# Shaping a nanobody against a bacterial toxin

A tyrosine sits on a helix of this toxin from Pseudomonadota, among leucine, isoleucine and valine side chains. With a neighbouring strand and several charged residues, they form our nanobody's target site.

Target sequence: MSSPNNYELIITDPARDDLGAIAAYTFTKWGEEQSTKYTEGLYKTIVNIANDPDTGKSRYGVPKVIKGRKSGRHVIFFRIIGQIIFIMRILHESMDHGRHL

Starting nanobody: EVQLVESGGGLVQAGDSLRLSCTASGRSLDWYTVAWFRQAPGKEREFVSVINRLFGTTDYADSVRGRFSISADSAKNTVYLQMNSLKPEDTAVYYCAVSKSYRKGGTVRVEEVDHWGQGTQVTVSS

The two are predicted to dock like this:
């Protein structure tokens, strides 16, 4: 039996703030077209997490219950509770992730 | 916090069309499940339509399927409900609602709503 294909996904308020900040920063830095492409990549990764959460990886300095999946220069951190996937944070790869989780 | 303002309601005759708007401030609607609900006097709020941009889906209550259409405009941070072929039974206060929860299919239950707008009255006379 494969994993269920209908996980419920919740994007938490801190993760929504992260998405907004990334969109604003990339818009300022690269303009609308490149910012849209970058944020669509984050979208795609979030959808991929919802379809196959077992591919998320443990990361050094981060609690083991929180898995990460890389998208561009960011890591999408999530946790699975039952059939619900919580997108916890979306942090730049250079950050000290444990301090932000 | 997200704040939702509905507009576009009014008094129309059966067979007419209306377009409702739900404009958000504080946060982008792109990162929510956005739904329309309605409430007739003396009745419970009922689901009307949903748009989920994460999974690329829309859905409708059976009573409005084929007559109502939901869409979004990210630049204006607004979700629309186009209501065609209106009937007296569509008379209600229409509410914009957002949920932090995404499902690949299905509707939105009242219990899943995180924020409600204040509502806009739609009255359809025969």
């Amino acid at each position: 039996m494969s994993s269920p294909n209908n996980y419920e996904l919740i994007i938490t308020d801190p993760a929504r703030d992260d998405l907004g900040a990334i969109a604003a920063y990339t818009f300022t830095k690269w303009g609308e077209e490149q910012s849209t492409k970058y944020t669509e990549g984050l979208y795609k990764t979030i959808v991929n997490i919802a379809n196959d959460p077992d591919t998320g990886k443990s990361r050094y300095g981060v609690p083991k219950v929180i898995k990460g999946r890389k998208s561009g220069r960011h890591v999408i951190f999530f946790r699975i509770i039952g059939q619900i996937i919580f997108i916890m944070r979306i942090l730049h790869e250079s950050m000290d992730h444990g301090r932000h989780l | 916090e997200v704040q939702l303002v509905e507009s576009g309601g009014g008094l129309v005759q059966a067979g007419d069309s209306l377009r409702l708007s739900c404009t958000a401030s504080g946060r982008s609607l792109d990162w929510y499940t956005v739904a329309w609900f309605r409430q007739a006097p003396g009745k419970e709020r009922e689901f009307v339509s949903v748009i989920n941009r994460l999974f690329g889906t829309t859905d409708y209550a059976d009573s409005v399927r084929g007559r109502f259409s939901i869409s979004a405009d990210s630049a204006k941070n607004t979700v629309y409900l186009q209501m065609n072929s209106l009937k007296p039974e569509d008379t209600a206060v229409y509410y914009c609602a957002v949920s932090k929860s995404y499902r690949k299919g299905g509707t939105v239950r009242v219990e899943e709503v995180d924020h409600w707008g204040q509502g806009t009255q739609v009255t359809v006379s025969s």

In the starting design, the binder's CDR1 and CDR2 loops meet that tyrosine, Tyr43, while CDR3 follows the target strand from Glu8 to Ile11. Numbering is sequential along each chain, with no antibody scheme. Every structure and outcome here is computed, and nothing is measured in a lab.

## Y102I

The prediction for Y102I is a large gain in affinity. This CDR3 residue keeps its backbone hydrogen bond to target Leu9 and still touches Ile11, though it stops packing against Leu9. Binder Arg27 and Asp30 gain contacts with target Arg16 and Tyr43, so the smaller side chain may let the whole nanobody settle better. This candidate becomes the running best.

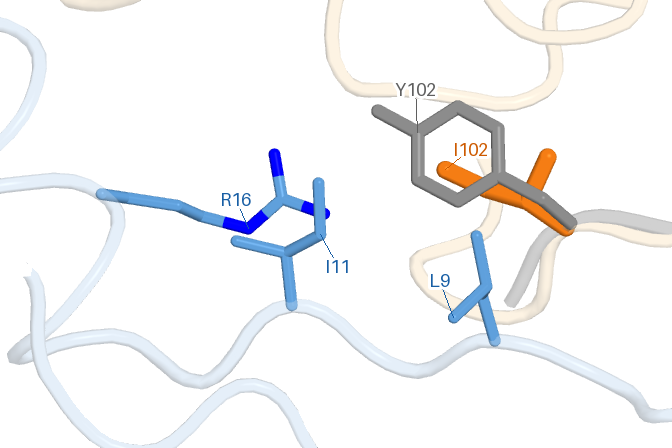
Y102I near target Leu9, Ile11 and Arg16, with the old side chain gray, the new one orange and target residues blue. The close-ups each come from a single predicted structure, whose polar contacts are dashed; only those that persist from model to model count as bonds in the text.

## W31Y

In this binder, W31Y barely alters predicted binding. In CDR1, tyrosine preserves tryptophan's contacts with target Ile11, Leu19 and Tyr43 and the backbone hydrogen bond to Arg16, but misses Ile46. A smaller aromatic ring seems sufficient, though the mutation is not kept.

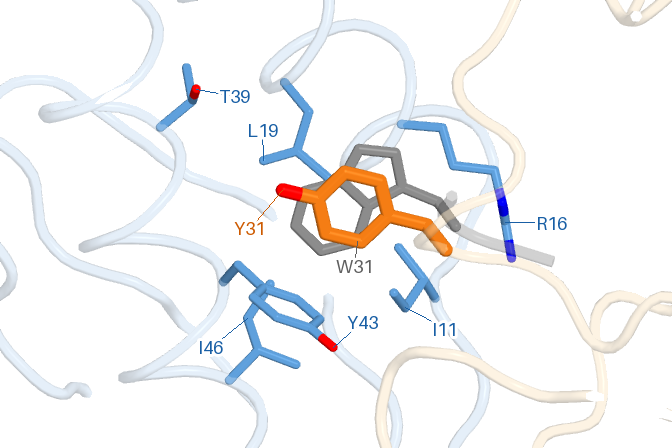
W31Y among target Ile11, Arg16, Leu19, Tyr43 and Ile46.

## L54Q

With L54Q, the binder is predicted to hold the target far less tightly. The CDR2 leucine rests against target Leu9, Ile46 and Val47, whereas glutamine leans on Tyr43 instead. Its long, polar side chain probably suits that oily patch poorly, and leucine stays.

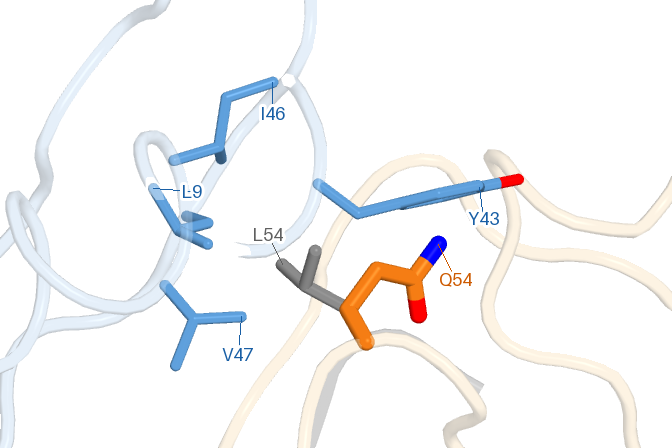
L54Q beside target Leu9, Tyr43, Ile46 and Val47.

## W31Y/K100I/S101H

The computed verdict on W31Y/K100I/S101H is roughly affinity-neutral. In CDR3, Ile100 gives up lysine's salt bridge to target Asp13, while His101 takes over serine's hydrogen bond to target Glu8. Binder positions 31 and 54 both lose some hydrophobic contact. The running best is unchanged.

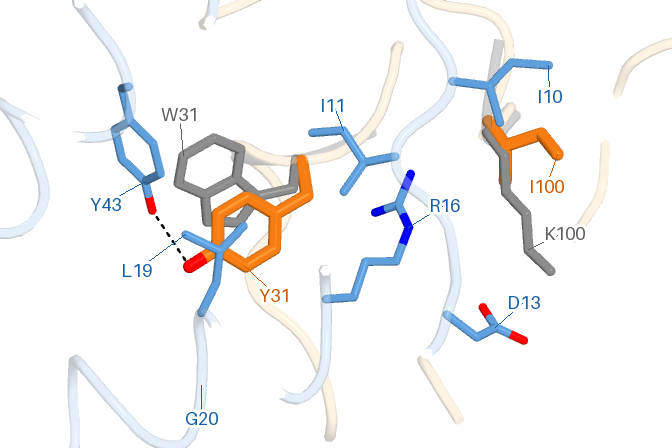
W31Y and K100I with target Ile10, Asp13, Arg16, Leu19 and Tyr43.

## D30S/Y32G/L54G

Here, D30S/Y32G/L54G sharply reduces modelled binding. Binder positions 30 and 32 let go of target Tyr43 and Arg16, and Gly54 only grazes target Val47. The salt bridge from binder Arg27 to target Asp17 also goes. Glycines likely leave gaps and loosen the loops, but no single mutation in this discarded set can be blamed.

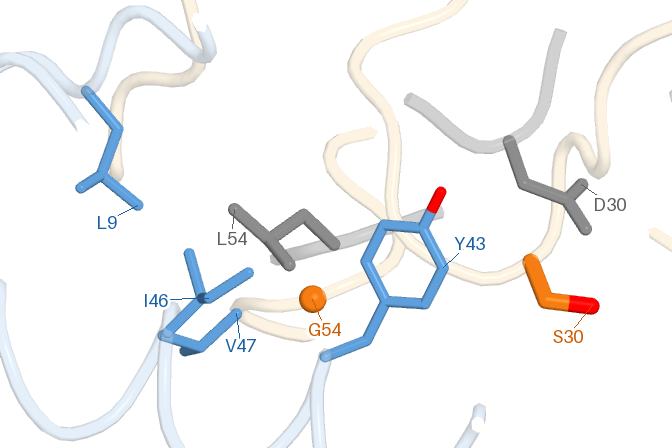
L54G and D30S with target Leu9, Tyr43, Ile46 and Val47.

## K100I

With K100I alone, the binder is expected to bind about as tightly. The salt bridge to target Asp13 disappears, and isoleucine merely brushes the target strand and Arg16. That charge pair may be worth little, as is common where water competes for the charges. Lysine stays.

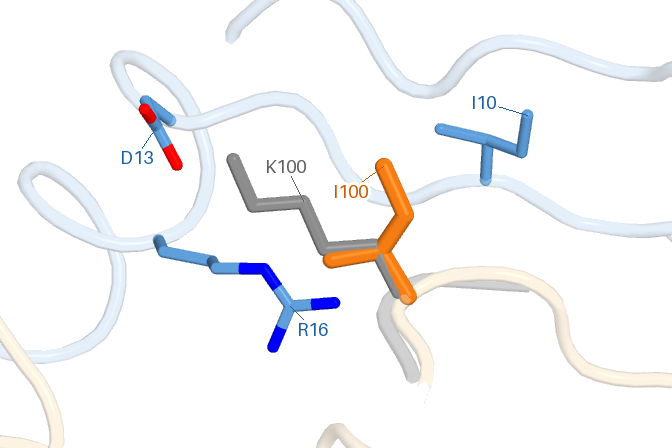
K100I near target Ile10, Asp13 and Arg16.

## L54I/K100I/S101H

L54I/K100I/S101H is predicted to be affinity-enhancing. Binder Ile54 keeps touching target Leu9 and trades Ile46 and Val47 for Tyr43, adding a backbone hydrogen bond there. Binder Ile100 lies against target Ile10, and His101 hydrogen-bonds to target Glu8. The CDR3 pair was neutral alongside W31Y, which hints at a role for Ile54 without isolating it. All three mutations carry forward.

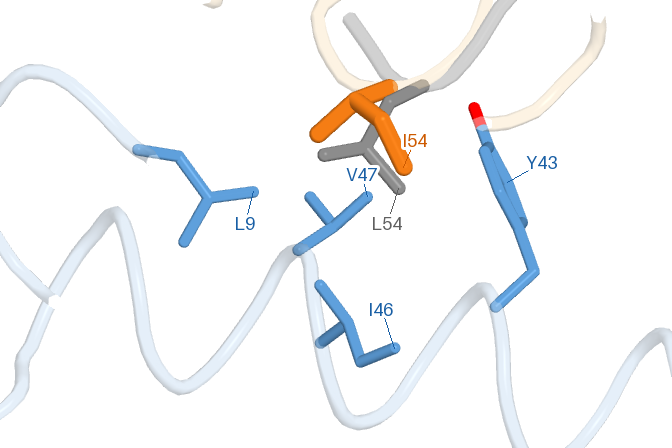
L54I beside target Leu9, Tyr43, Ile46 and Val47.

## W31Y on the new background

In this binder, W31Y boosts predicted binding. Tyr31 nestles against target Arg16, Leu19 and Tyr43 and now hydrogen-bonds to the backbone of Gly20. Its binder neighbours Asp30 and Tyr32 gain hydrogen bonds to target Tyr43 and Arg16, respectively. The once-neutral mutation joins the running best, showing how much the surrounding sequence matters.

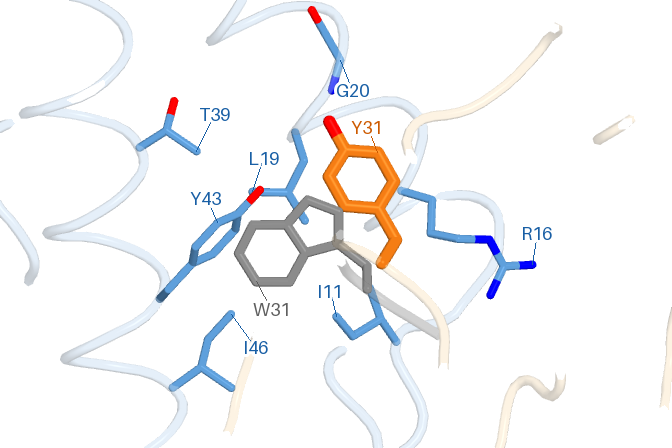
W31Y among target Arg16, Leu19, Gly20 and Tyr43.

## Y31K/R53G/F55L

With Y31K/R53G/F55L, the modelled grip is far weaker, and the candidate is dropped. It removes binder Tyr31's ring, Arg53's salt bridge to target Glu40, and Phe55's ring against target Leu9, Val47 and Ala50. The nanobody can no longer be placed reliably, so its new contacts are unknown.

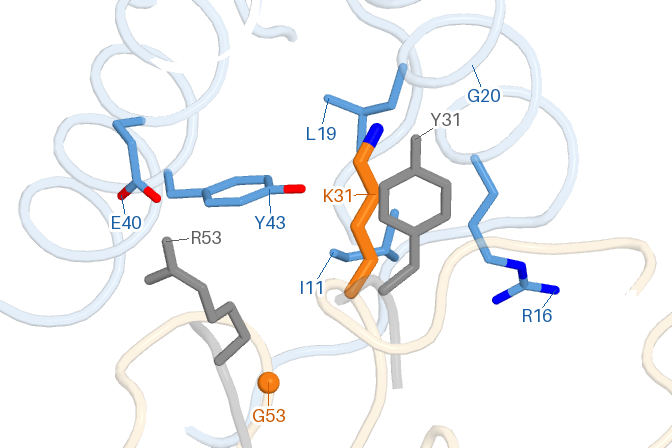
Y31K and R53G laid onto the earlier design's pose, near target Arg16, Leu19, Glu40 and Tyr43.

## Y32I

The prediction for Y32I is reduced affinity. Binder Tyr32 both lies against target Arg16 and hydrogen-bonds to it, while isoleucine finds no lasting partner. Nearby CDR1 hydrogen bonds to target Tyr43 and Gly20 vanish too, suggesting that the tyrosine helps position the loop. It stays.

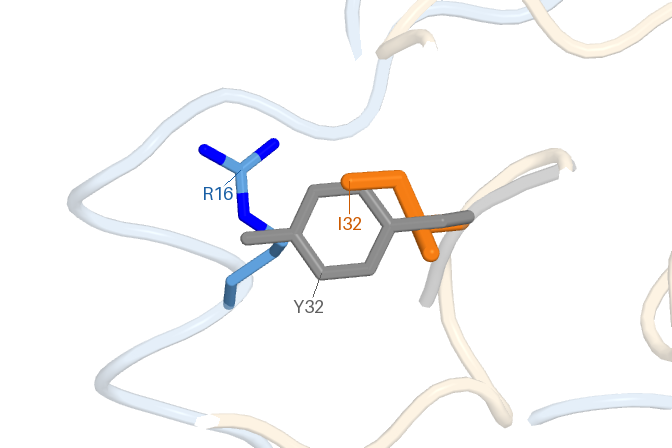
Y32I next to target Arg16.

## I54T

I54T leaves computed binding about the same. Threonine replaces isoleucine's nonpolar contacts with target Ile11 and Tyr43 with hydrogen bonds to Tyr43. Unlike glutamine, it is compact and branches near the backbone as isoleucine does, which may explain why its polarity is tolerated. The running best keeps Ile54.

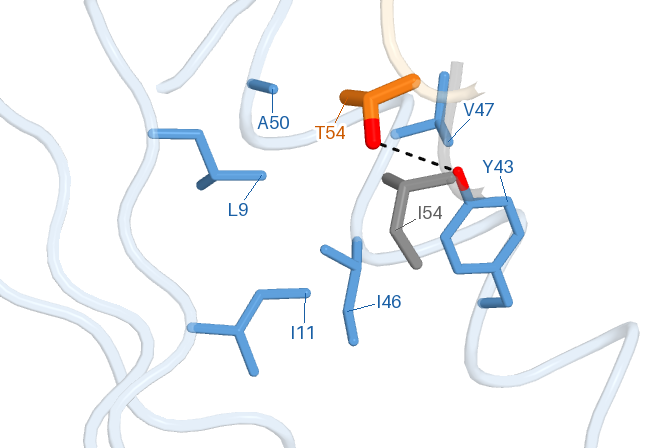
I54T among target Leu9, Ile11, Tyr43 and Val47.

## H101F

With H101F, the binder is predicted to bind less tightly. Phenylalanine touches target Ile10 but abandons histidine's contact with Glu8. Serine and histidine can both donate a hydrogen bond to that carboxylate and phenylalanine cannot, a plausible reason for the loss. Histidine remains.

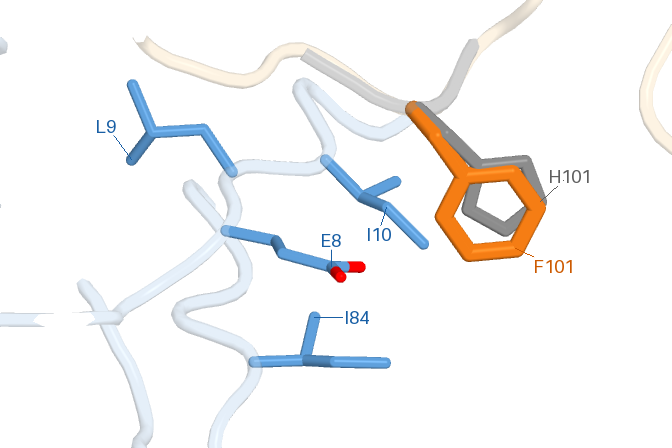
H101F near target Glu8, Leu9, Ile10 and Ile84.

## Y31F

Y31F is computed to be affinity-reducing. The ring still meets target Arg16, Leu19 and Tyr43, but without its hydroxyl the hydrogen bond to Gly20 is gone. Binder Tyr32 also loses its hydrogen bond to target Arg16. A backbone bond from Phe31 to that arginine apparently cannot compensate, so tyrosine stays.

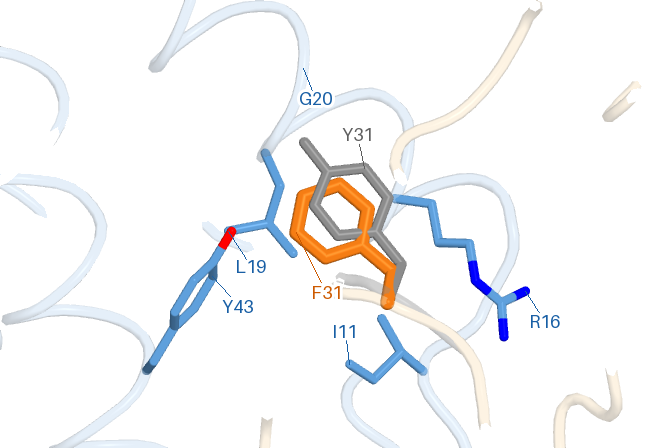
Y31F with target Arg16, Leu19, Gly20 and Tyr43.

## R53K

In this binder, R53K makes little difference to predicted binding. Lysine reproduces the CDR2 arginine's salt bridge to target Glu40 and its contact with Tyr43. Either long, positive side chain seems to serve, and arginine is retained.

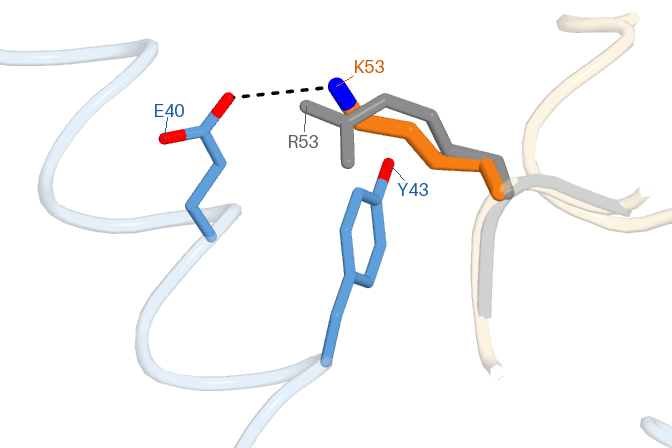
R53K beside target Glu40 and Tyr43.

## I54L/I100K/T107S

With I54L/I100K/T107S, the binder is expected to bind much more loosely. Leu54 swaps target Ile11 for Val47, and Lys100 leaves target Ile10 to pair with Asp13. Binder position 107 makes no stable contact either way. CDR1 loses its hydrogen bond to target Gly20 and Tyr32's to Arg16, so the reversions may disturb that loop indirectly. None is kept.

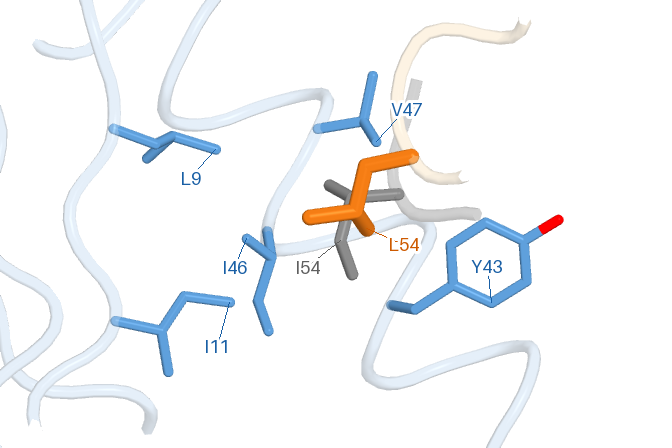
I54L among target Leu9, Ile11, Tyr43 and Val47.

## Y31H/Y32D/F55R

The modelled effect of Y31H/Y32D/F55R is lower affinity. Polar links do form: binder His31 to target Tyr43, Asp32 to target Arg16, and Arg55 to the backbone of target Tyr7. But the bond to target Gly20, Phe55's cover over target Val47 and Ala50, and Arg27's bridge to target Asp17 disappear. Those losses probably outweigh the gains, and the candidate is set aside.

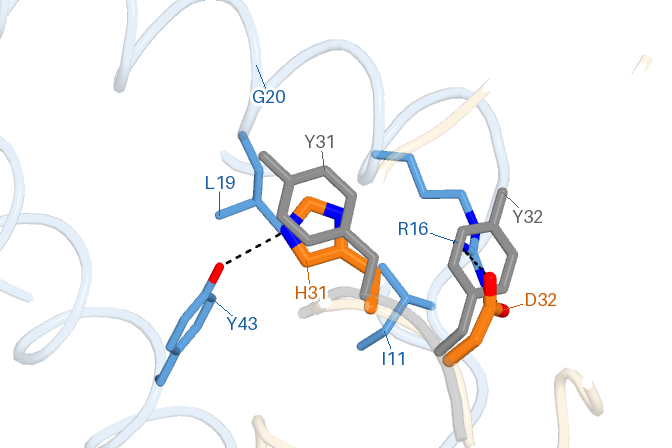
Y31H and Y32D with target Arg16, Leu19, Gly20 and Tyr43.

## D30L/I54L/H101S

Here, D30L/I54L/H101S greatly reduces predicted binding and is not kept. Binder Leu30 touches target Tyr43 without aspartate's hydrogen bond, while Ser101 still engages target Glu8. Leu54 again shifts from target Ile11 to Val47, and binder Tyr31 again loses target Gly20. The repetition casts suspicion on I54L, though it is never tested alone.

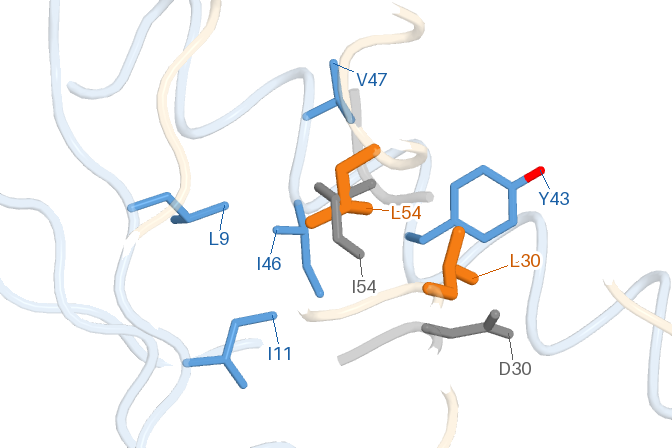
I54L and D30L near target Ile11, Tyr43 and Val47.

## I100V

With I100V, the binder is predicted to hold on about as tightly. Valine reaches target Ile10 just as isoleucine does, so the extra carbon seems dispensable. The running best keeps isoleucine.

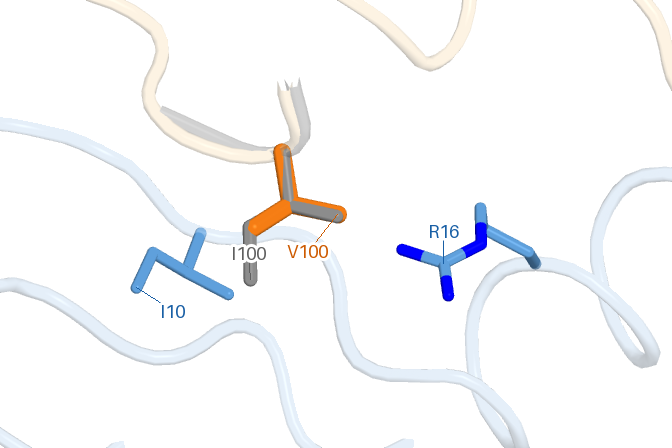
I100V beside target Ile10 and Arg16.

## The final design: W31Y/L54I/K100I/S101H/Y102I

The best design overall carries these five mutations. Its predicted binding is far better than the starting nanobody's, and its interface is modelled with confidence.

Final sequence: EVQLVESGGGLVQAGDSLRLSCTASGRSLDYYTVAWFRQAPGKEREFVSVINRIFGTTDYADSVRGRFSISADSAKNTVYLQMNSLKPEDTAVYYCAVSIHIRKGGTVRVEEVDHWGQGTQVTVSS

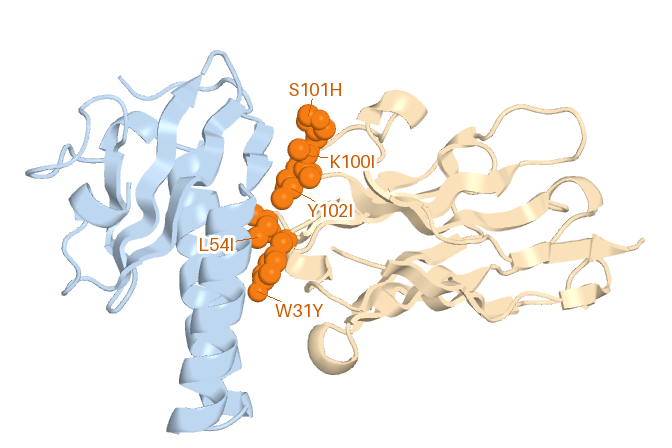
The final complex, with the target pale blue, the binder pale orange and side chains that differ from the start as orange spheres.

## What this target wants

In CDR1, the predictions favor tyrosines at binder positions 31 and 32. The first sets its ring against target Arg16, Leu19 and Tyr43 and, given the other final mutations, bonds to Gly20. The second holds target Arg16. Binder Asp30 adds a hydrogen bond to target Tyr43, although its contribution is never isolated.

In CDR2, they favor a compact, beta-branched isoleucine or threonine at 54, and accept arginine or lysine at 53 opposite target Glu40. Binder Phe55 covers target Leu9, Val47 and Ala50, though its importance is tested only in combinations.

Along the target strand, they favor a hydrogen-bond donor at binder position 101 for target Glu8 and isoleucine over tyrosine at 102, with isoleucine or valine at 100 against target Ile10.

The predictions argue against glutamine at binder position 54, isoleucine at 32, phenylalanine at 31 or 101, and combinations that strip contacting side chains down to glycine. They also suggest that a new salt bridge is a poor trade for close packing and well-placed hydrogen bonds.